Computed effects of substitutions in a minibinder against an excinuclease ABC C subunit domain protein

The surface covered by the binder combines an exposed strand edge with two neighbouring segments, one helical and one partly loop. It belongs to an excinuclease ABC C subunit domain protein from Bacteroidota, and the binder is a single chain of 91 residues.

Target sequence: MECFVYIIYSEKLDQFYKGQTQNIQKRIERHNAGSEKATKAGCPWRFIWSGQKDSRSEALLLENKLKNLSRKRLIQFMLKYSEGFATQNELLFIQKLS

On the target, Phe4, Phe47, Ser50, Gly51 and Gln52 lie in strands, with Glu2 and Asp54 in loops beside them. Ile24, Gln25, Ile28 and Glu29 form a helical face, and the stretch from Lys80 to Thr87 completes the site. The surface therefore offers greasy patches (Phe4, Phe47, Ile24, Ile28), polar groups and several acidic side chains (Glu2, Glu29, Asp54, Glu83).

Starting binder sequence: QEEEEEEEEELSEAARARLIALLLGNYDSNVRAILEEHYRSKRGGSSAFAKFVMASPEKRKYFPGLSRSTIKRIGFKYWIQNHVAPALAAQ

Backbone model:
């Protein structure tokens, strides 16, 4: 069963949030509905980057790695795996933050 | 638990340029038609897309020299770019 790791960004907080899910669209919609305590303060959240894993355990390992990266290293990670950007606009946005 | 990592054949200059275009989401009409066929009724599932392509010699001919892993990446890019990102932008 396919699982996804995703990265979203809050302009309000100037912060990234990393998560995993089996359905990216529904999960991010829940964040932006204010339904998640951990992310409520940062609404609205912008979908930046995602990666696909073939198992939940692999997705959880990647999620944990991304949560342990500094902001600089997280940006470098996304630019290295640039096929994961949601659109070209998000790639350009992240390039300007580097 | 290691996934099979198929080695891709060495690609010609033209084939490499085409691969780069596909990974950036620039699809020719044949590849786009195959992506649209699979994803019309599916919600994600790039492993399923790769299987869909690899099970058909007719479809595989439009992905010459590309590994299953690379075909998965192409399908995932299409799904994100054409379904997930637009849906979230409409919020």
């Amino acid at each position: 069963m396919e699982c996804f790791v995703y990265i979203i960004y809050s302009e309000k907080l100037d912060q990234f949030y990393k998560g995993q899910t089996q359905n990216i669209q529904k999960r991010i919609e829940r964040h932006n509905a204010g339904s998640e305590k951990a992310t409520k303060a940062g609404c609205p959240w912008r979908f930046i980057w995602s990666g696909q894993k073939d198992s939940r355990s692999e997705a959880l390992l990647l999620e944990n790695k991304l949560k342990n990266l500094s902001r600089k290293r997280l940006i470098q990670f996304m630019l290295k795996y640039s096929e994961g950007f949601a659109t070209q606009n998000e790639l350009l946005f992240i390039q300007k933050l580097s | 638990q290691e996934e099979e990592e198929e080695e891709e054949e060495e690609l010609s200059e033209a084939a490499r340029a085409r691969l780069i275009a596909l990974l950036l989401g620039n699809y020719d009409s044949n590849v786009r038609a195959i992506l649209e066929e699979h994803y019309r009724s599916k919600r994600g599932g790039s492993s399923a897309f790769a299987k869909f392509v690899m099970a058909s010699p007719e479809k595989r001919k439009y992905f010459p020299g590309l590994s299953r892993s690379t075909i998965k990446r192409i399908g995932f890019k299409y799904w994100i770019q054409n379904h997930v990102a637009p849906a979230l932008a409409a919020q």

All structures and effects described here are computed, by predicting each complex and scoring its interface; none is measured. Each mutant is compared with the parent sequence, meaning the best design so far, which at the outset is the starting binder. The model does not place that starting binder on the target with confidence, so its contacts cannot be read.

The first mutant carries F76H, in the fifth helix of the binder. The substitution is predicted to stabilize the complex by a large margin, and it enters the parent sequence. No reliable contacts exist for Phe76, but His76 sits against target Phe4 and Gln52 and hydrogen-bonds to Ser50. A likely reason is that histidine offers an aromatic ring that can also hydrogen-bond, which phenylalanine's side chain cannot do, and this patch is part greasy, part polar.

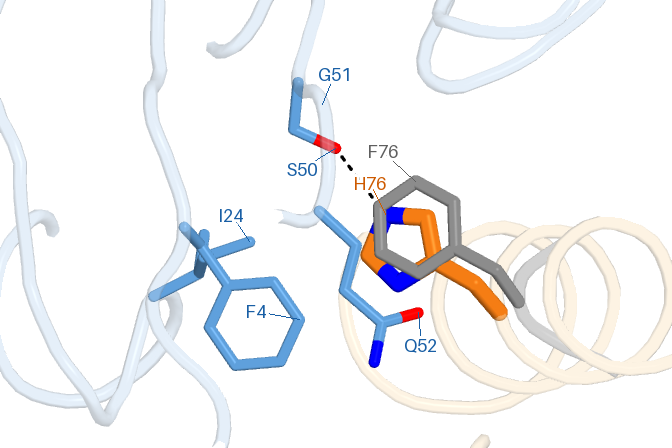
Close-up of F76H, with the old side chain gray, the new one orange and target residues Phe4, Ile24, Ser50, Gly51 and Gln52 blue. Only one of the repeated predictions is pictured each time, with dashes for its possible hydrogen bonds; the text follows the consensus of the predictions, so the two can differ.

The next mutant, L23Q, changes the first helix. Predicted binding is weaker, and the parent sequence stays as it is. Leu23 rests against target Glu83, whereas Gln23 makes no lasting contact with the target. Binder Lys77 also loses its hydrogen bond to the backbone of Phe85. The loss probably reflects the exchange of a greasy side chain for a polar one that finds no partner.

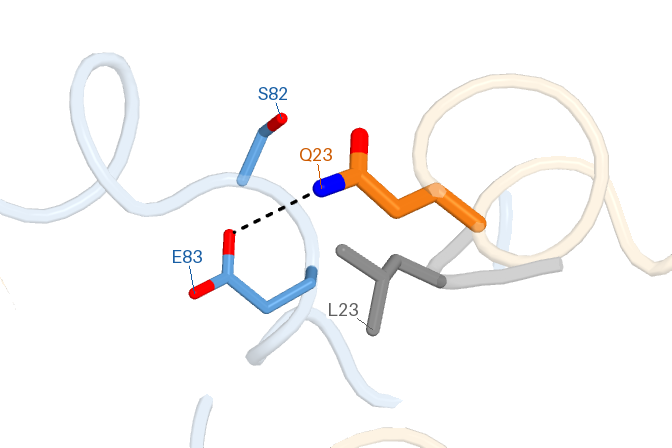
Close-up of L23Q, with target residues Ser82 and Glu83.

One position along the same helix, L24K is tested. This mutant too is predicted to destabilize the complex, so it is not kept. Leu24 lies against target Ser82; Lys24 leaves that contact and forms no other stable one. Elsewhere, binder Ser47 gains a hydrogen bond to Asp54 and His76 touches Gly51, while Lys77 gives up its bond to the backbone of Glu83. These gains evidently do not compensate, perhaps because a charged side chain gets nothing in return for the contact lost at Ser82.

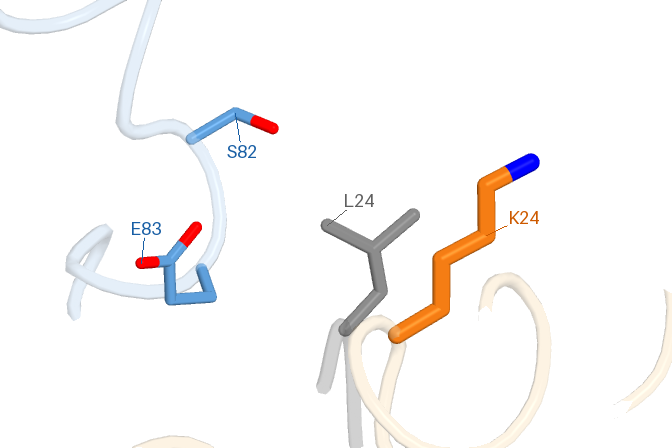
Close-up of L24K, with target residues Ser82 and Glu83.

Q91D alters the last residue of the binder, in a loop. Predicted binding is weaker, and the parent sequence is unchanged. Gln91 makes only a marginal contact with target Glu29, and Asp91 makes no steady one. Placing a negative charge near an acidic residue is a plausible cause. The Lys77 bond to the backbone of Glu83 disappears here as well.

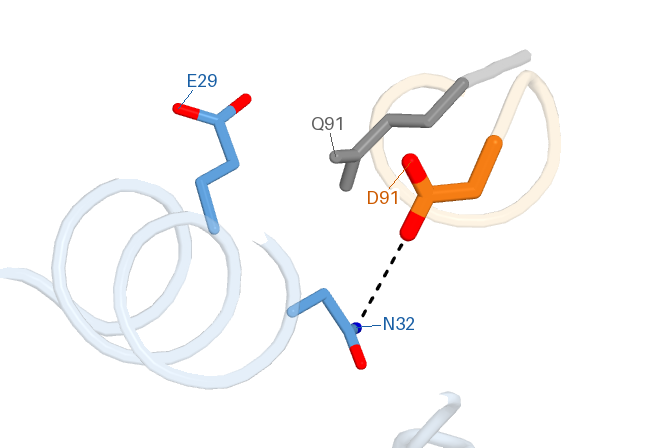
Close-up of Q91D, with target residues Glu29 and Asn32.

A double mutant combines L24R in the first helix with A87M in the fifth. Together they are predicted to destabilize the complex strongly, and neither is carried forward. Arg24 abandons Ser82 and only grazes target Leu91. Met87 still lies against Gln25, as Ala87 does, but binder Val84 loses its own contact with Gln25. New contacts from Ser47, Arg73 and His76 do not rescue the design. Arginine's charge may suit position 24 as poorly as lysine's, although the share owed to A87M cannot be separated.

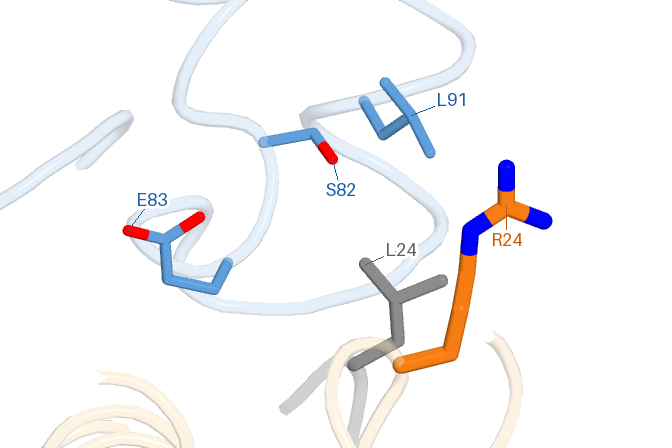
Close-up of L24R, with target residues Ser82, Glu83 and Leu91.

In another pair, L24E joins K72R, a substitution in the fifth helix. Predicted binding is weaker, and the parent sequence stands. Glu24 has no stable partner on the target, while Arg72 preserves the salt bridge that Lys72 makes with Asp54. Ser47 loses a hydrogen bond to Glu2, and Lys77 loses its bond to the backbone of Glu83. The acidic side chain at 24, close to target Glu83, is a reasonable suspect, but the pair does not show which substitution matters more.

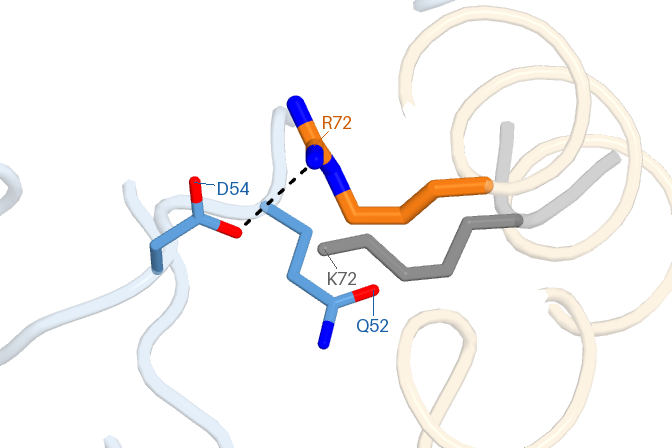
Close-up of K72R, with target residues Gln52 and Asp54.

S46P, in the third helix, is combined with G75A, in the fifth. The double mutant is predicted to stabilize the complex, and both substitutions join the parent sequence. Ser46 hydrogen-bonds to Glu2 and Gln52. Pro46 gives up those bonds and lies against Phe4 and Gln52 instead, while its neighbours take over the polar work: Ser47 bonds to Gln52 and Asp54, and the backbone of Ala48 bonds to Glu2. The greasy proline ring plausibly suits Phe4. Residue 75 does not touch the target before or after, and its contribution remains unknown. Binding improves even though Lys77 loses its bond to the backbone of Phe85, so that bond alone does not decide the outcome.

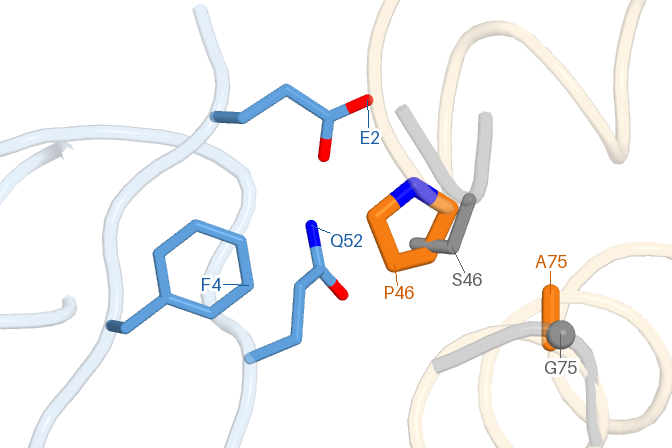
Close-up of S46P and G75A, with target residues Glu2, Phe4 and Gln52.

G45E falls in the loop just before Pro46. It is predicted to destabilize the complex strongly, and the parent sequence keeps its glycine. The backbone of Gly45 hydrogen-bonds to target Glu2; with Glu45 that bond is gone and only a faint contact remains. The Ser47 bonds to Gln52 and Asp54 and the Ala48 backbone bond to Glu2 vanish too. A bulky, negative side chain facing an acidic residue is the probable cause.

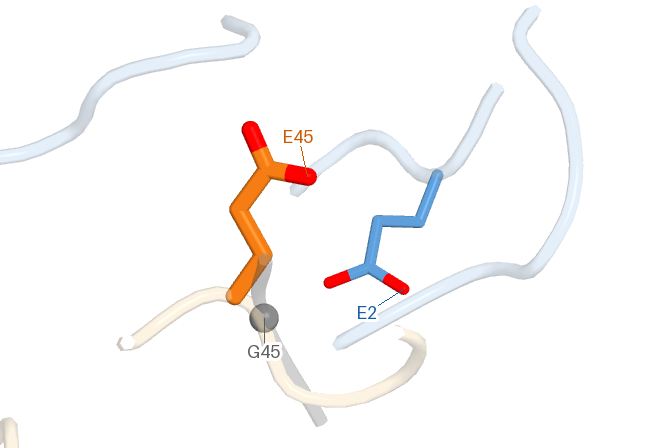
Close-up of G45E, with target residue Glu2.

P46R returns to position 46. Predicted binding is much weaker, and the proline stays. On paper Arg46 looks productive, since it hydrogen-bonds to both the side chain and the backbone of Gln52 and lies against that residue. Yet it no longer touches Phe4, and the backbone bonds from Gly45 and Ala48 to Glu2 are lost, as is the Ser47 bond to Asp54. The new polar contacts probably cost more than they return, by displacing a compact greasy residue and the network around it.

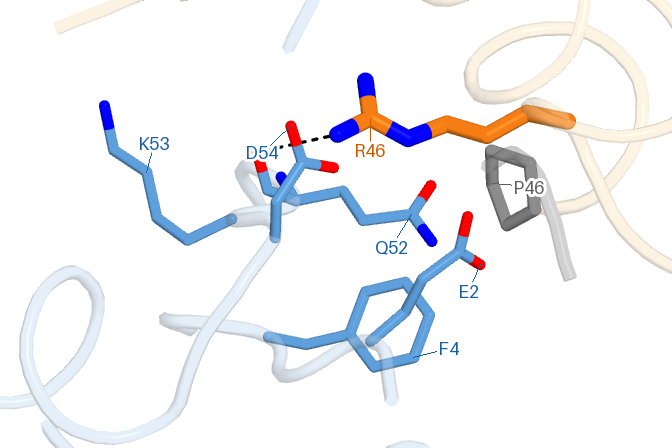
Close-up of P46R, with target residues Glu2, Phe4, Gln52, Lys53 and Asp54.

A85L enlarges a small residue in the fifth helix. Predicted binding is essentially unchanged, and the parent sequence is retained. Ala85 touches target Ala86; Leu85 keeps that contact and adds Phe47. Against this, Pro46 no longer touches Gln52, and Ser47 loses its bonds to Gln52 and Asp54. The extra greasy surface may simply be offset by those losses.

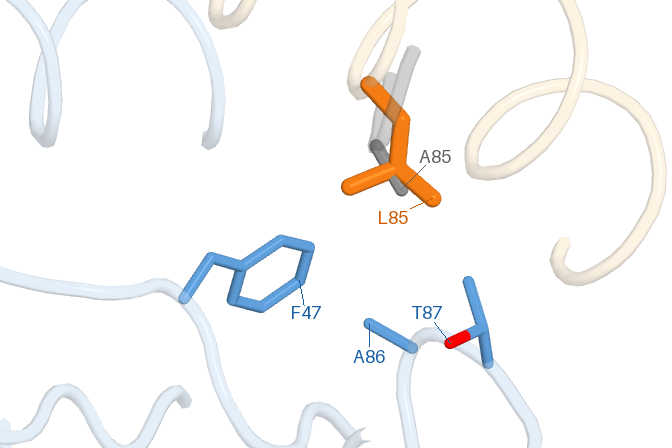
Close-up of A85L, with target residues Phe47, Ala86 and Thr87.

P46Y and I80M, in the third and fifth helices, are made together. The pair is predicted to destabilize the complex strongly and is dropped. In the parent sequence Pro46 lies against Phe4 and Gln52, and Ile80 against Phe47 and Ala86. The mutant has no reliably modelled placement, so its contacts cannot be compared. Tyrosine's bulk may be hard to fit where proline sits, but the blame cannot be divided between the two changes.

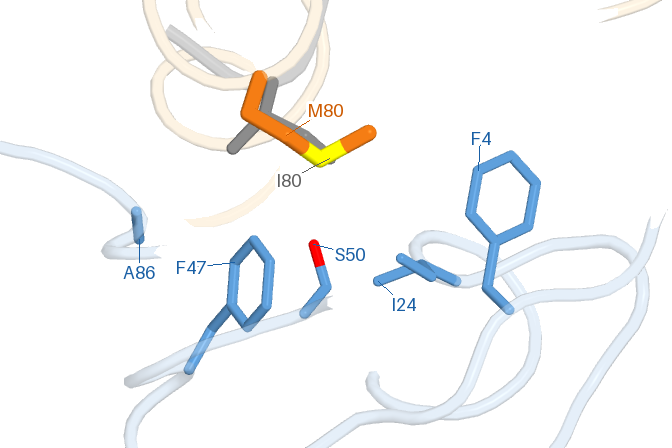
Close-up of I80M, with target residues Phe4, Ile24, Phe47, Ser50 and Ala86.

E2D shortens an acidic side chain near the start of the binder. The mutant is predicted to bind about as well as the parent sequence, which remains in place. Binder Glu2 has no stable contact with the target, while Asp2 lies against Tyr81. The charge is the same in both, and the single added contact seems to carry little weight.

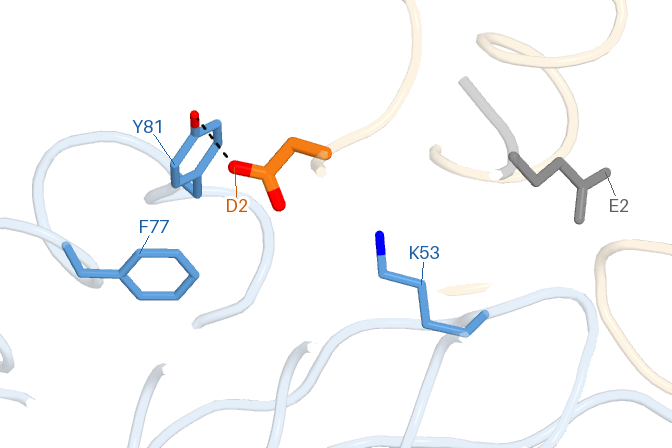
Close-up of E2D, with the old binder laid onto the new pose and target residues Lys53, Phe77 and Tyr81.

K72Y replaces the basic residue in the fifth helix that faces Asp54. It is predicted to destabilize the complex strongly, and the lysine is kept. Lys72 forms a salt bridge with Asp54. The model finds no dependable placement for the tyrosine mutant, leaving no new contacts to interpret. Losing the positive charge opposite an acidic residue is the likeliest explanation.

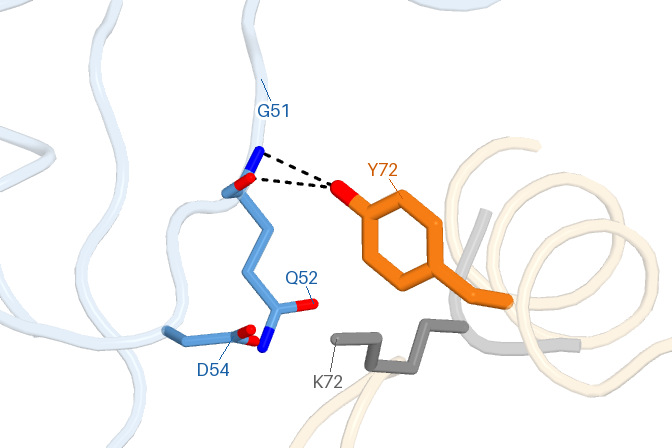
Close-up of K72Y, with target residues Gly51, Gln52 and Asp54.

Y27L lies in the loop after the first helix. Predicted binding is stronger, and the substitution enters the parent sequence. Neither Tyr27 nor Leu27 makes a steady contact with the target, so any benefit must be indirect. The whole pose shifts: binder Glu10 now meets Lys80 and Lys72 touches Gln52, while Ser47 loses its bonds to Gln52 and Asp54 and His76 leaves Gly51. Binder Glu13 also comes near Glu83, a like charge that should not help. The contacts do not explain why leucine is preferred.

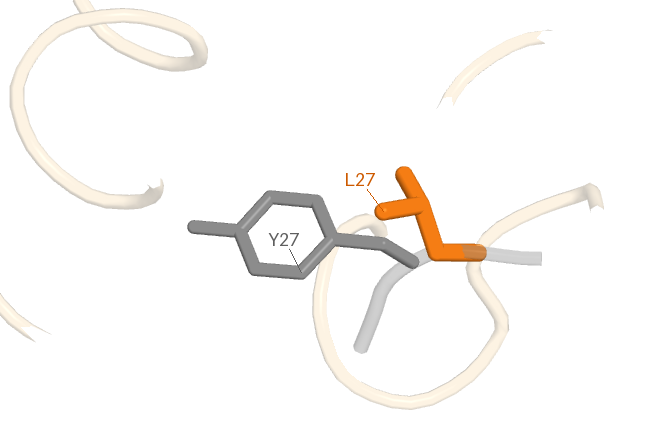
Close-up of Y27L, where no target residue is close enough to be drawn.

K72R is now tried alone, on this new parent sequence. Predicted binding is weaker, and Lys72 remains. Arg72 keeps both the salt bridge with Asp54 and the contact with Gln52, and Ser47 even gains hydrogen bonds to Glu2 and Gln52. Val84, however, loses its contact with Ile24. Positive charge alone is evidently not enough here; arginine's larger head group may fit less well, though the contacts show no clear reason.

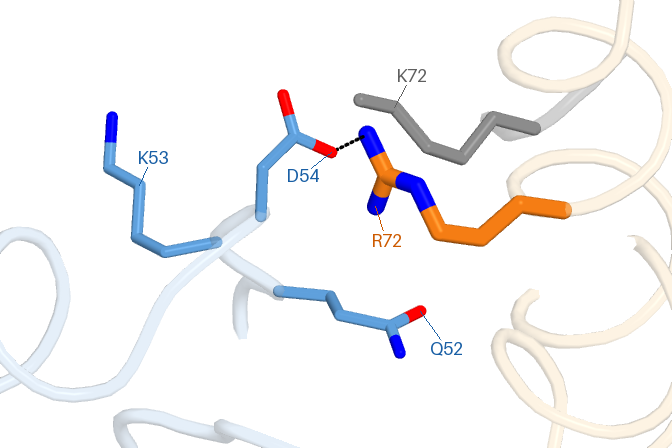
Close-up of K72R, with target residues Gln52, Lys53 and Asp54.

I80V trims one carbon from a greasy residue in the fifth helix. The mutant is predicted to destabilize the complex strongly, and isoleucine stays. Val80 still lies against Phe47 and Ala86, just as Ile80 does, and Ser47 gains a bond to Gln52, while Glu10 loses Lys80. The smaller side chain may fill the space less completely, but the listed contacts hardly account for so large an effect.

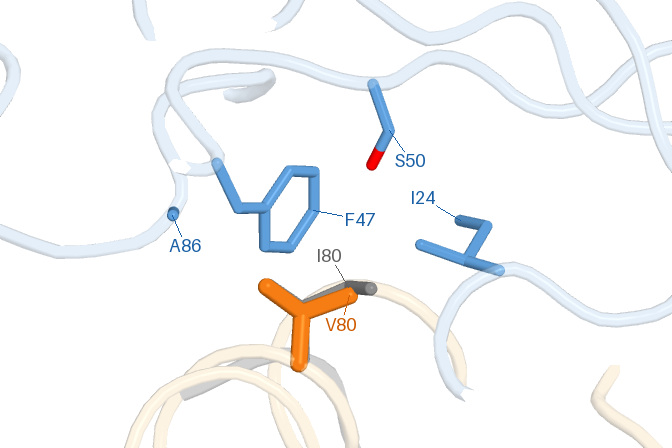
Close-up of I80V, with target residues Ile24, Phe47, Ser50 and Ala86.

The best design overall is therefore the starting binder with F76H, S46P, G75A and Y27L. Its predicted binding is far stronger than that of the starting sequence, and its interface is modelled with confidence.

Final binder sequence: QEEEEEEEEELSEAARARLIALLLGNLDSNVRAILEEHYRSKRGGPSAFAKFVMASPEKRKYFPGLSRSTIKRIAHKYWIQNHVAPALAAQ

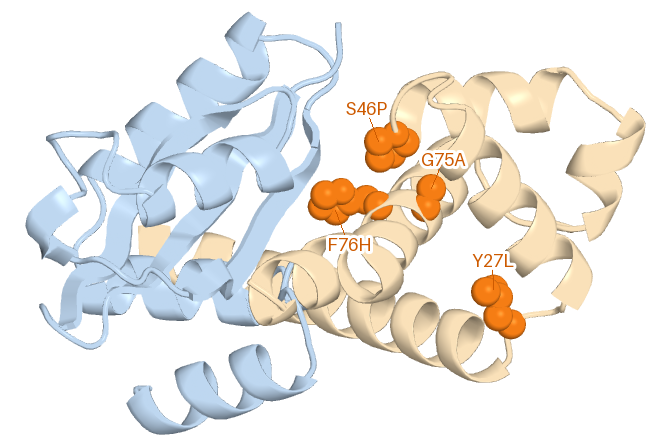
The whole final complex, with the target pale blue, the binder pale orange and the side chains that differ from the start shown as orange spheres.

For this target, the predictions favor a binder whose fifth helix carries most of the interface. Position 76 calls for an aromatic residue that can also hydrogen-bond, and histidine meets Phe4 and Ser50 there. Position 72 favors lysine opposite Asp54: tyrosine fares much worse, and arginine fares worse despite keeping the salt bridge. Position 80 favors isoleucine against Phe47 and Ala86. Valine is clearly poorer, and methionine has been seen only alongside P46Y. Val84 and Leu88 add greasy contacts with Ile24, Gln25, Ile28 and Phe47, and Arg73 pairs with Glu83, but these three positions are untested.

Around target Glu2, the predictions favor a compact turn into the third helix: glycine at 45, proline at 46, and backbone hydrogen bonds from residues 45, 47 and 48. Bulk or negative charge at 45 is best avoided, as is arginine at 46; the gain from proline was seen only together with G75A. In the first helix, polar or charged replacements of Leu23 and Leu24 are disfavored, though they were tested only before Pro46 was present, and two of the three at 24 came with a second change. An acidic residue at 91, near Glu29, is also disfavored. Positions 2 and 85 tolerate the changes tried. Leucine at 27 helps without touching the target, a reminder that a contact list, however long, does not by itself predict the better design.